The starting design was a 122-residue nanobody, modelled against the mycobacterial lipoprotein LpqH.

Target sequence: MLTAKGPVQCTDDASGIRTIKVGPDSEYTAEVTSDENFSVVKMDFGVVDGVPMQVRTSGGTVPAQGRKSGNSYSIVGTAQGTDPSTKSVVKKDFKFEATCP

Starting nanobody: QVQLVESGGGSVQAGGSLRLSCAASGSIYEIVLMGWYRQAPGKQRELVAAILNFGHTNYADFVKGRFTISRDNAKNTVYLQMNSLKPEDTAVYYCKARELGGWDTGKTYDYWGQGTQVTVSS

All structures and binding outcomes described here were predicted by computation, and none was measured in an assay. Residues are numbered sequentially along each chain, not by an antibody scheme.

The nanobody lay across several strands of the target and their adjoining loops. Framework L47 and CDR2 residues A50 and N58 met the target's loop around S15, while L52 and F54 of CDR2 rested on target V41. In CDR3, R98 and D104 formed salt bridges with target E31 and K87, respectively, and L100 lay against target K42 and R56. Binder W103 covered target Q54, R56 and Q80, and the backbones of G101 and G106 hydrogen-bonded to target R56 and Q54, respectively.

## Variant 1: T105L

Carrying T105L, the binder was predicted to interact with the target far more weakly than the starting design, which remained the running best. T105 in CDR3 had only grazed target P52, and with leucine no reliable binding pose emerged. So slight a contact does not explain the loss, although a small, polar, β-branched residue may have helped shape the loop.

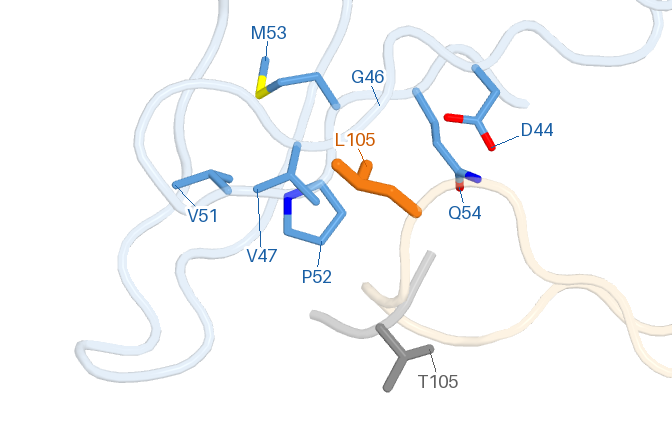
T105L, overlaid on the earlier pose near target P52 and Q54, with the old side chain gray, the new one orange and target residues blue. Only one of the repeated predictions is pictured each time, with dashes for its possible hydrogen bonds; the text counts only contacts that most of the models share.

## Variant 2: N53S/F54W/G106L/D110H

When N53S/F54W/G106L/D110H was introduced, predicted binding improved, and this variant became the running best. In CDR3, L106 replaced glycine's backbone hydrogen bond to target Q54 with packing against target D44, G46, P52 and Q54, plausibly covering strand surface that glycine had left bare. Binder T105 and W103 gained backbone hydrogen bonds to target Q54 and T82, respectively, although D104 lost its salt bridge.

In CDR2, S53 bonded to target S58 where asparagine had bonded to the T57 backbone, and W54 stayed on target V41 and T57. Position 110 made no lasting contact with either side chain. No single substitution could be credited with the gain.

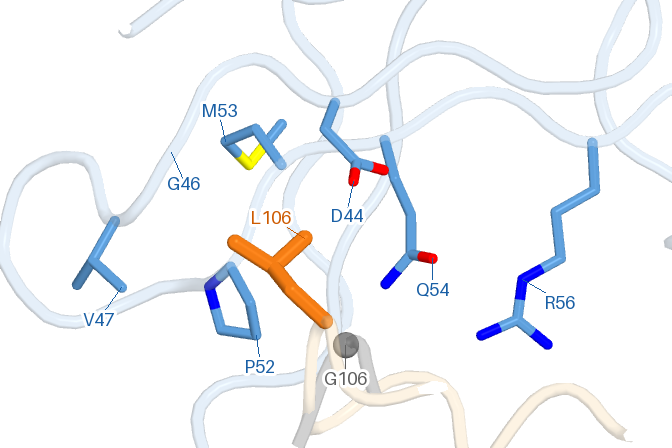
G106L beside target D44, G46, P52 and Q54.

## Variant 3: L52P/G101K

The L52P/G101K pair severely compromised predicted affinity and was discarded. In CDR2, L52 had rested on target V41, and in CDR3 the G101 backbone had bonded to target R56. The variant could not be placed reliably on the target. Proline may have distorted CDR2, or lysine may have been repelled by the arginine.

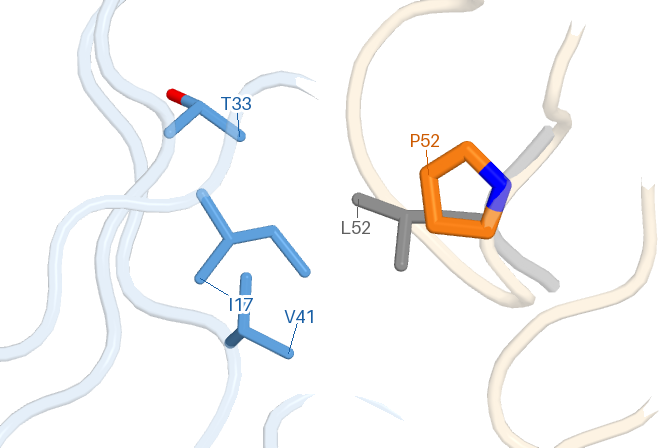
L52P, overlaid on the earlier pose near target I17, T33 and V41.

## Variant 4: E30P/L33Y/L100Y/L106F

With E30P/L33Y/L100Y/L106F, the modelled interaction was far weaker than that of the running best, which was retained. No dependable pose was found. Proline removed the CDR1 carboxylate that had paired with target R56 and bonded to target S58. Aromatic rings replaced L33, which had brushed target S15, and the closely packed L100 and L106. Crowding or the lost polar contacts could each have been responsible.

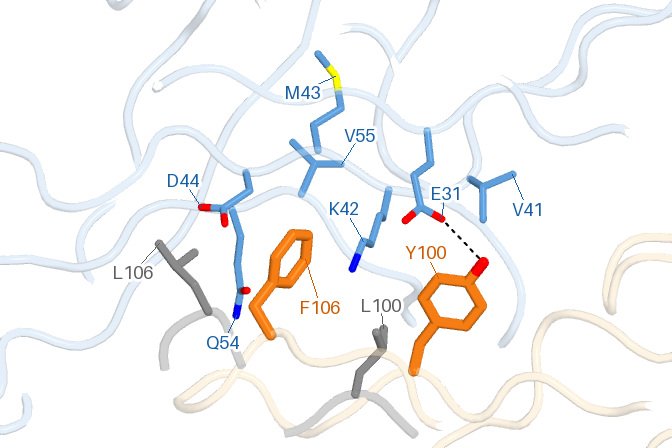
L106F and L100Y with target K42, D44 and Q54.

## Variant 5: E30Q/R98N/L100D/L106N

When E30Q/R98N/L100D/L106N was introduced, predicted binding declined sharply, and the set was dropped. The binder shifted on the target. Q30 and N98 made only glancing contacts in place of salt bridges to target R56 and E31. D100 paired with target R56, and N106 exchanged leucine's broad packing for hydrogen bonds to target K42 and D44. The new polar contacts apparently did not offset the losses, but the substitutions could not be judged individually.

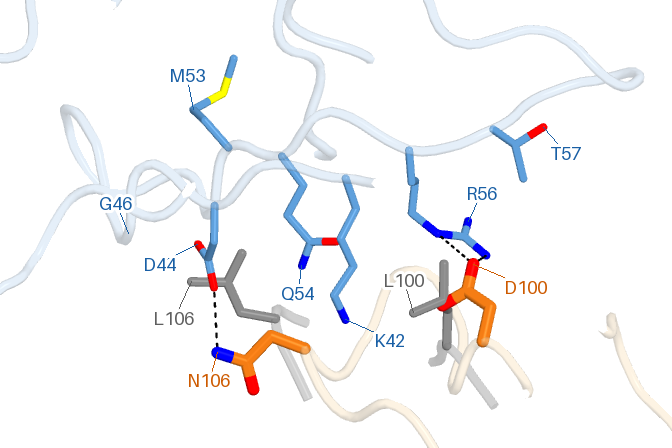
L106N and L100D near target K42, D44 and R56.

## Variant 6: S53N/L106G

The S53N/L106G pair lowered predicted affinity and was not kept. Both positions reverted to their starting residues. N53 lost serine's hydrogen bond to target S58, and G106 gave up leucine's packing for the original backbone bond to target Q54. Binder E30 also lost its bonds to target R56 and S58, although D104 regained its salt bridge. This suggested that S53, L106 or both had contributed to the gain in variant 2.

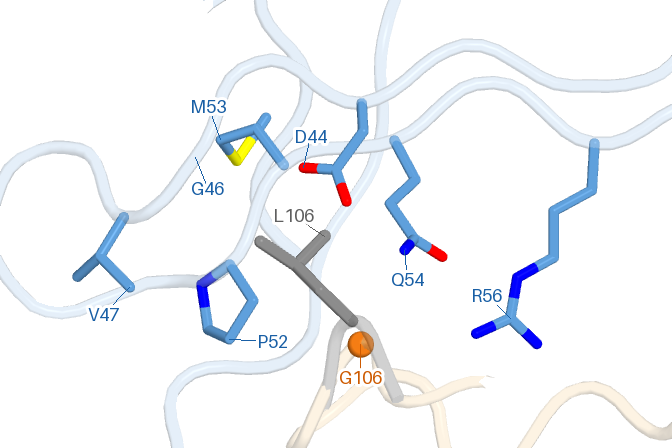
L106G beside target D44, G46, P52 and Q54.

## Variant 7: G102Y

Carrying G102Y, the binder formed a predicted interaction that roughly matched that of the running best, so glycine was retained. The G102 backbone in CDR3 had bonded to target R56, whereas tyrosine only skimmed target R56 and T82. Binder W103 also lost contact with target T61. The position seemed to have room for a large side chain but little for it to grip.

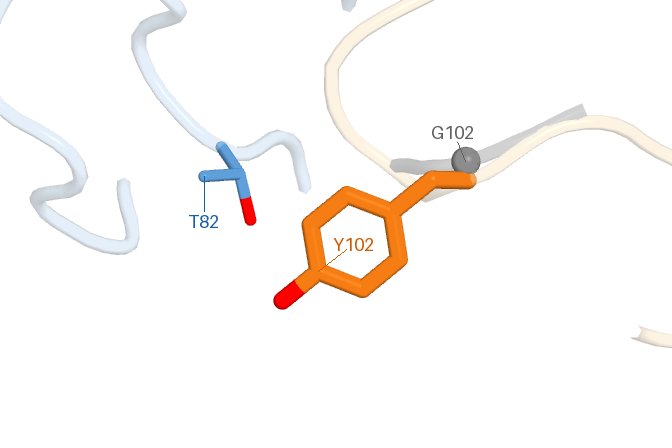
G102Y near target T82.

## Variant 8: L100D

When L100D was introduced alone, predicted binding improved, giving a new running best. Leucine had lain against target K42 and R56. Aspartate kept the K42 contact, and although this model showed no salt bridge, a negative charge probably suited the basic patch. Binder E30 traded its bonds to target R56 and S58 for hydrogen bonds to the backbone of target G59 and G60, and V32 settled against target T57. The decline in variant 5 therefore probably arose from the accompanying substitutions.

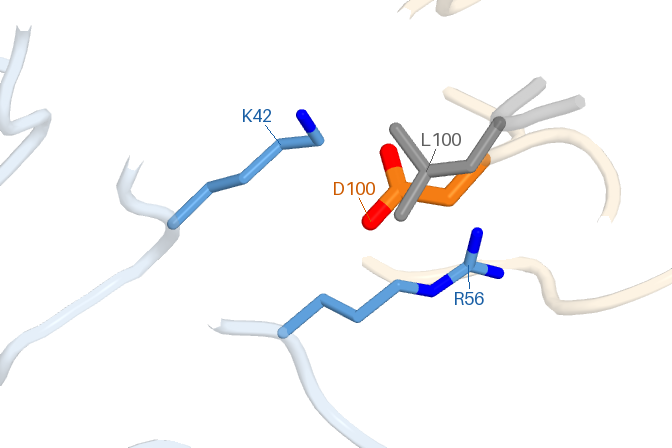
L100D with target K42 and R56.

## Variant 9: V32P/G102P

The V32P/G102P pair boosted predicted affinity and was carried forward. Both prolines made only light contact: P32 in CDR1 loosened valine's packing on target T57, and P102 lost glycine's backbone bond to target R56. The gains appeared in CDR2, where S53 and the W54 backbone both hydrogen-bonded to the backbone of target G60. In this design D100 also formed a salt bridge with target R56. One or both prolines may have helped indirectly by restricting loop conformation.

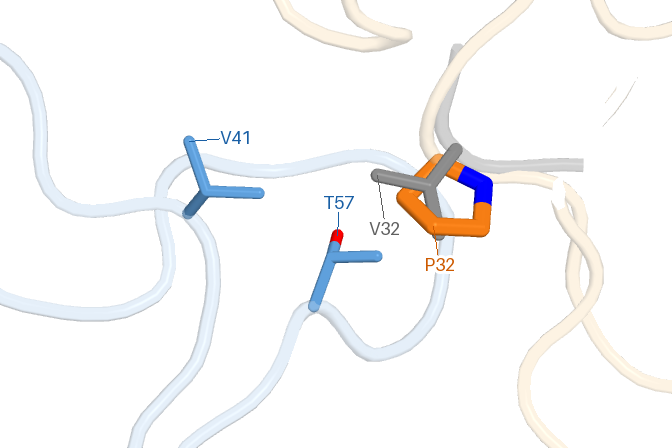
V32P near target V41 and T57.

## Variant 10: R98L

Carrying R98L, the binder was expected to bind far more weakly than the running best, and arginine was kept. R98 in CDR3 had formed a salt bridge with target E31, and the leucine variant yielded no credible pose. Together with the decline of the variant containing N98, this suggested that the target's glutamate needed a long, positively charged partner.

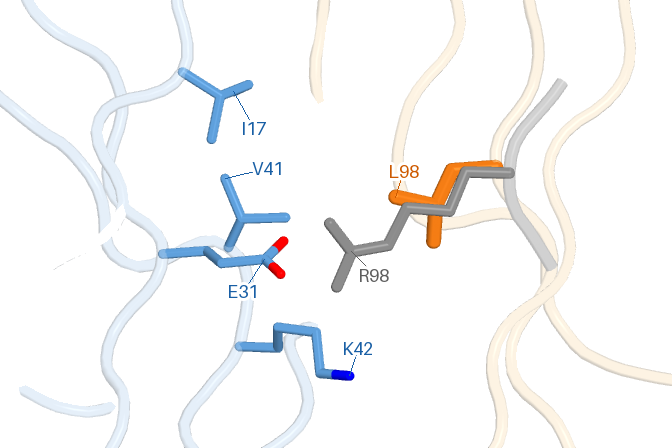
R98L near target I17, E31, V41 and K42.

## Variant 11: L33N/S53N/D100A/L106F

When L33N/S53N/D100A/L106F was introduced, predicted binding fell steeply, and the running best was unchanged. The variant had no reliable pose. L33 had only brushed target S15 and I17, but S53 had bonded to target G60, D100 had paired with target R56, and L106 had covered the surface around target P52. Alanine removed a charge, while asparagine at 53 and phenylalanine at 106 added bulk, and any of these changes could have mattered.

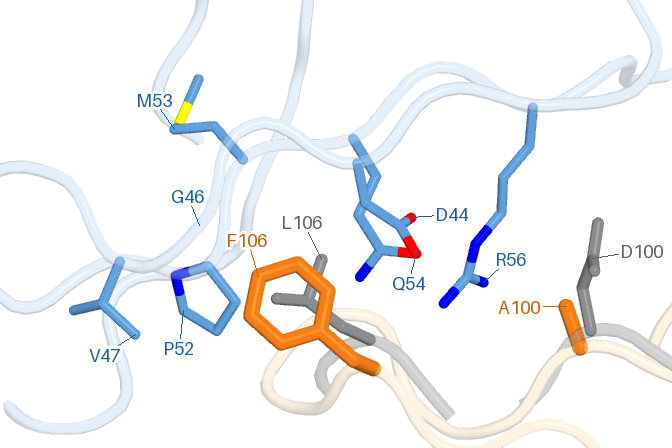
L106F and D100A near target D44, P52, Q54 and R56.

## Variant 12: D104N

The D104N substitution left predicted affinity about the same and was not adopted. The amide in CDR3 still rested on target T82 but lost aspartate's contact with target P84 and its salt bridge with target K87. That ion pair thus appeared to contribute little, consistent with its absence from the improved variant 2.

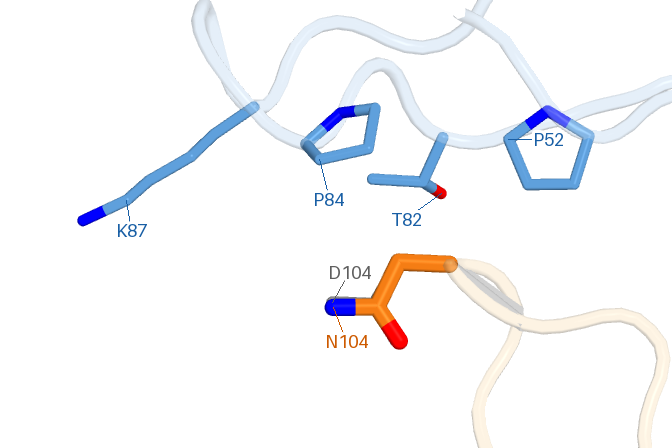
D104N with target T82, P84 and K87.

## Variant 13: N58Y

With N58Y, the computed interaction was comparable to that of the running best, which stayed in place. Tyrosine preserved this CDR2 position's hydrogen bond to the backbone of target S15 and added packing on target G16, T33 and D35. Binder Y37 also reached target S15. However, L47 lost contact with that serine, W103 lost its backbone bond to target T82, and T108 left target K42, so gains and losses may have cancelled.

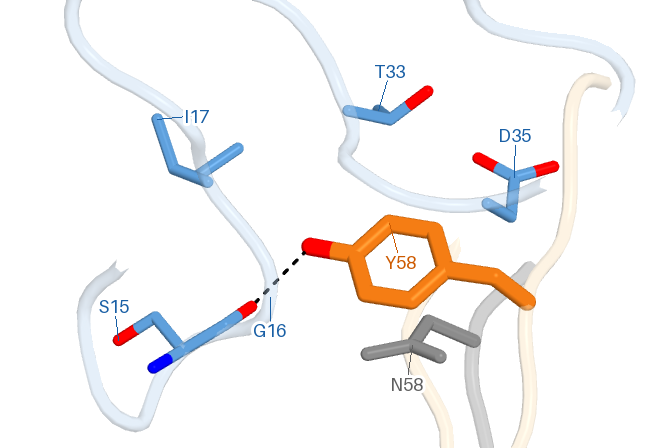
N58Y beside target S15, G16, T33 and D35.

## Variant 14: S53T/D104G

When S53T/D104G was introduced, predicted binding declined, and neither substitution was kept. T53 still touched target G60 but lacked serine's hydrogen bond, and binder E30 lost its hold on target S58, G59 and G60. G104 replaced aspartate's contacts with target T82, P84 and K87 by a backbone bond to target Q54. Since D104N had been tolerated, the extra methyl at 53 or the missing side chain at 104 seemed a likelier cause than the lost charge.

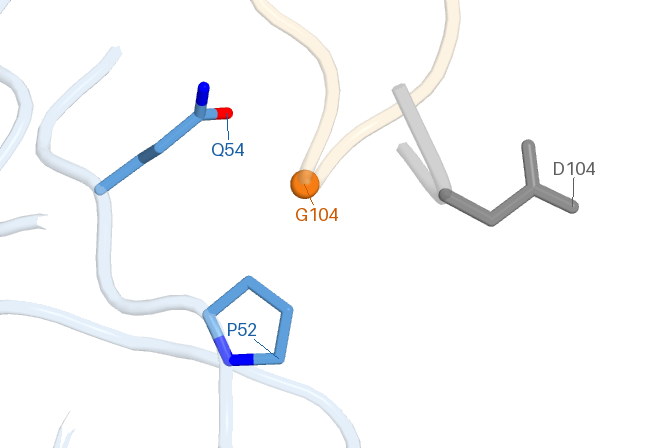
D104G near target P52 and Q54, with the earlier binder overlaid on the new pose.

## Variant 15: D100N

The D100N substitution greatly reduced predicted affinity and was rejected. Asparagine still touched target R56 but lost the salt bridge and the contact with target K42. Binder E30 paired with target R56 instead, abandoning the target's S58–G60 loop. Because asparagine is close to aspartate in size, the result pointed to charge as the important property. D100 may both have satisfied the arginine and freed E30 to bind the loop.

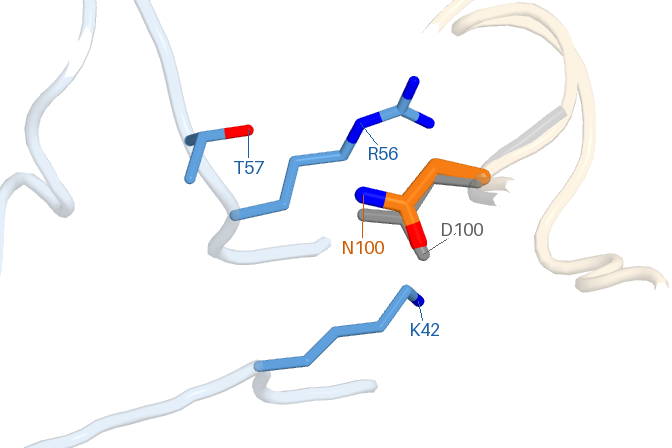
D100N with target K42, R56 and T57.

## Variant 16: H56N/D100K

Carrying H56N/D100K, the binder was predicted to interact far more weakly than the running best, and the pair was discarded. No trustworthy pose was obtained. H56 in CDR2 had lain against target T33 and N37, hydrogen-bonding to target D35 and the N37 backbone. Lysine at 100 put a positive charge where aspartate had faced target K42 and R56. Repulsion could have accounted for the loss, leaving the effect of H56N unresolved.

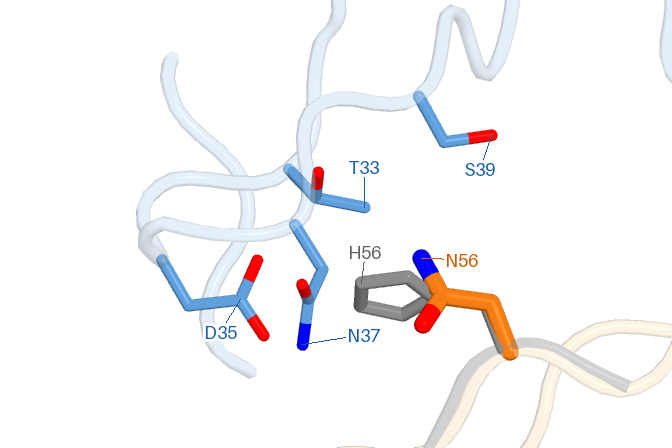
H56N, overlaid on the earlier pose near target T33, D35, N37 and S39.

## The resulting design

The best design overall was variant 9, which differed from the start by V32P/N53S/F54W/L100D/G102P/G106L/D110H. Its interface was modelled with confidence, and its predicted binding was far better than that of the starting nanobody.

Final nanobody: QVQLVESGGGSVQAGGSLRLSCAASGSIYEIPLMGWYRQAPGKQRELVAAILSWGHTNYADFVKGRFTISRDNAKNTVYLQMNSLKPEDTAVYYCKAREDGPWDTLKTYHYWGQGTQVTVSS

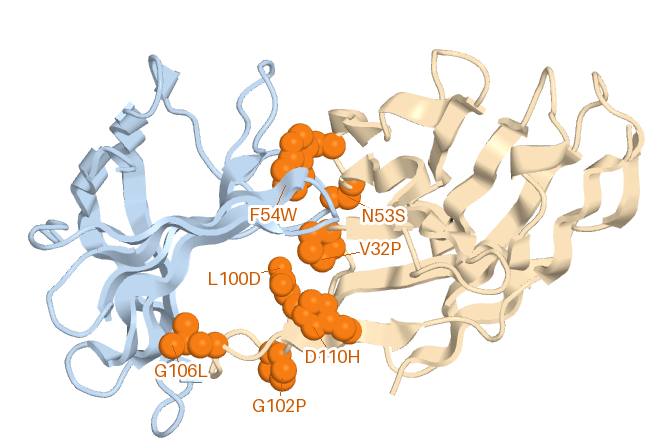
The final complex, with the target pale blue, the binder pale orange and side chains that differ from the start as orange spheres.

The predictions most clearly favored matched charges in CDR3: arginine at binder position 98 for target E31, and aspartate at 100 for target K42 and R56. They also favored keeping T105, whose backbone bonded to target Q54. Support for leucine at 106 over target P52, a small hydrogen-bonding serine at 53 beside target G60, and proline at 32 and 102 came only from combined substitutions. Binder E30, W54, H56 and W103 supplied much of the remaining interface through hydrogen bonding and aromatic packing, though none was varied alone.

Tyrosine at 58 or 102 and asparagine at 104 were tolerated without predicted benefit. The predictions argued against leucine at 98 or 105 and against removing or reversing the negative charge at 100. Less directly, they disfavored proline at 52 combined with lysine at 101, larger residues at 53, and phenylalanine at 106.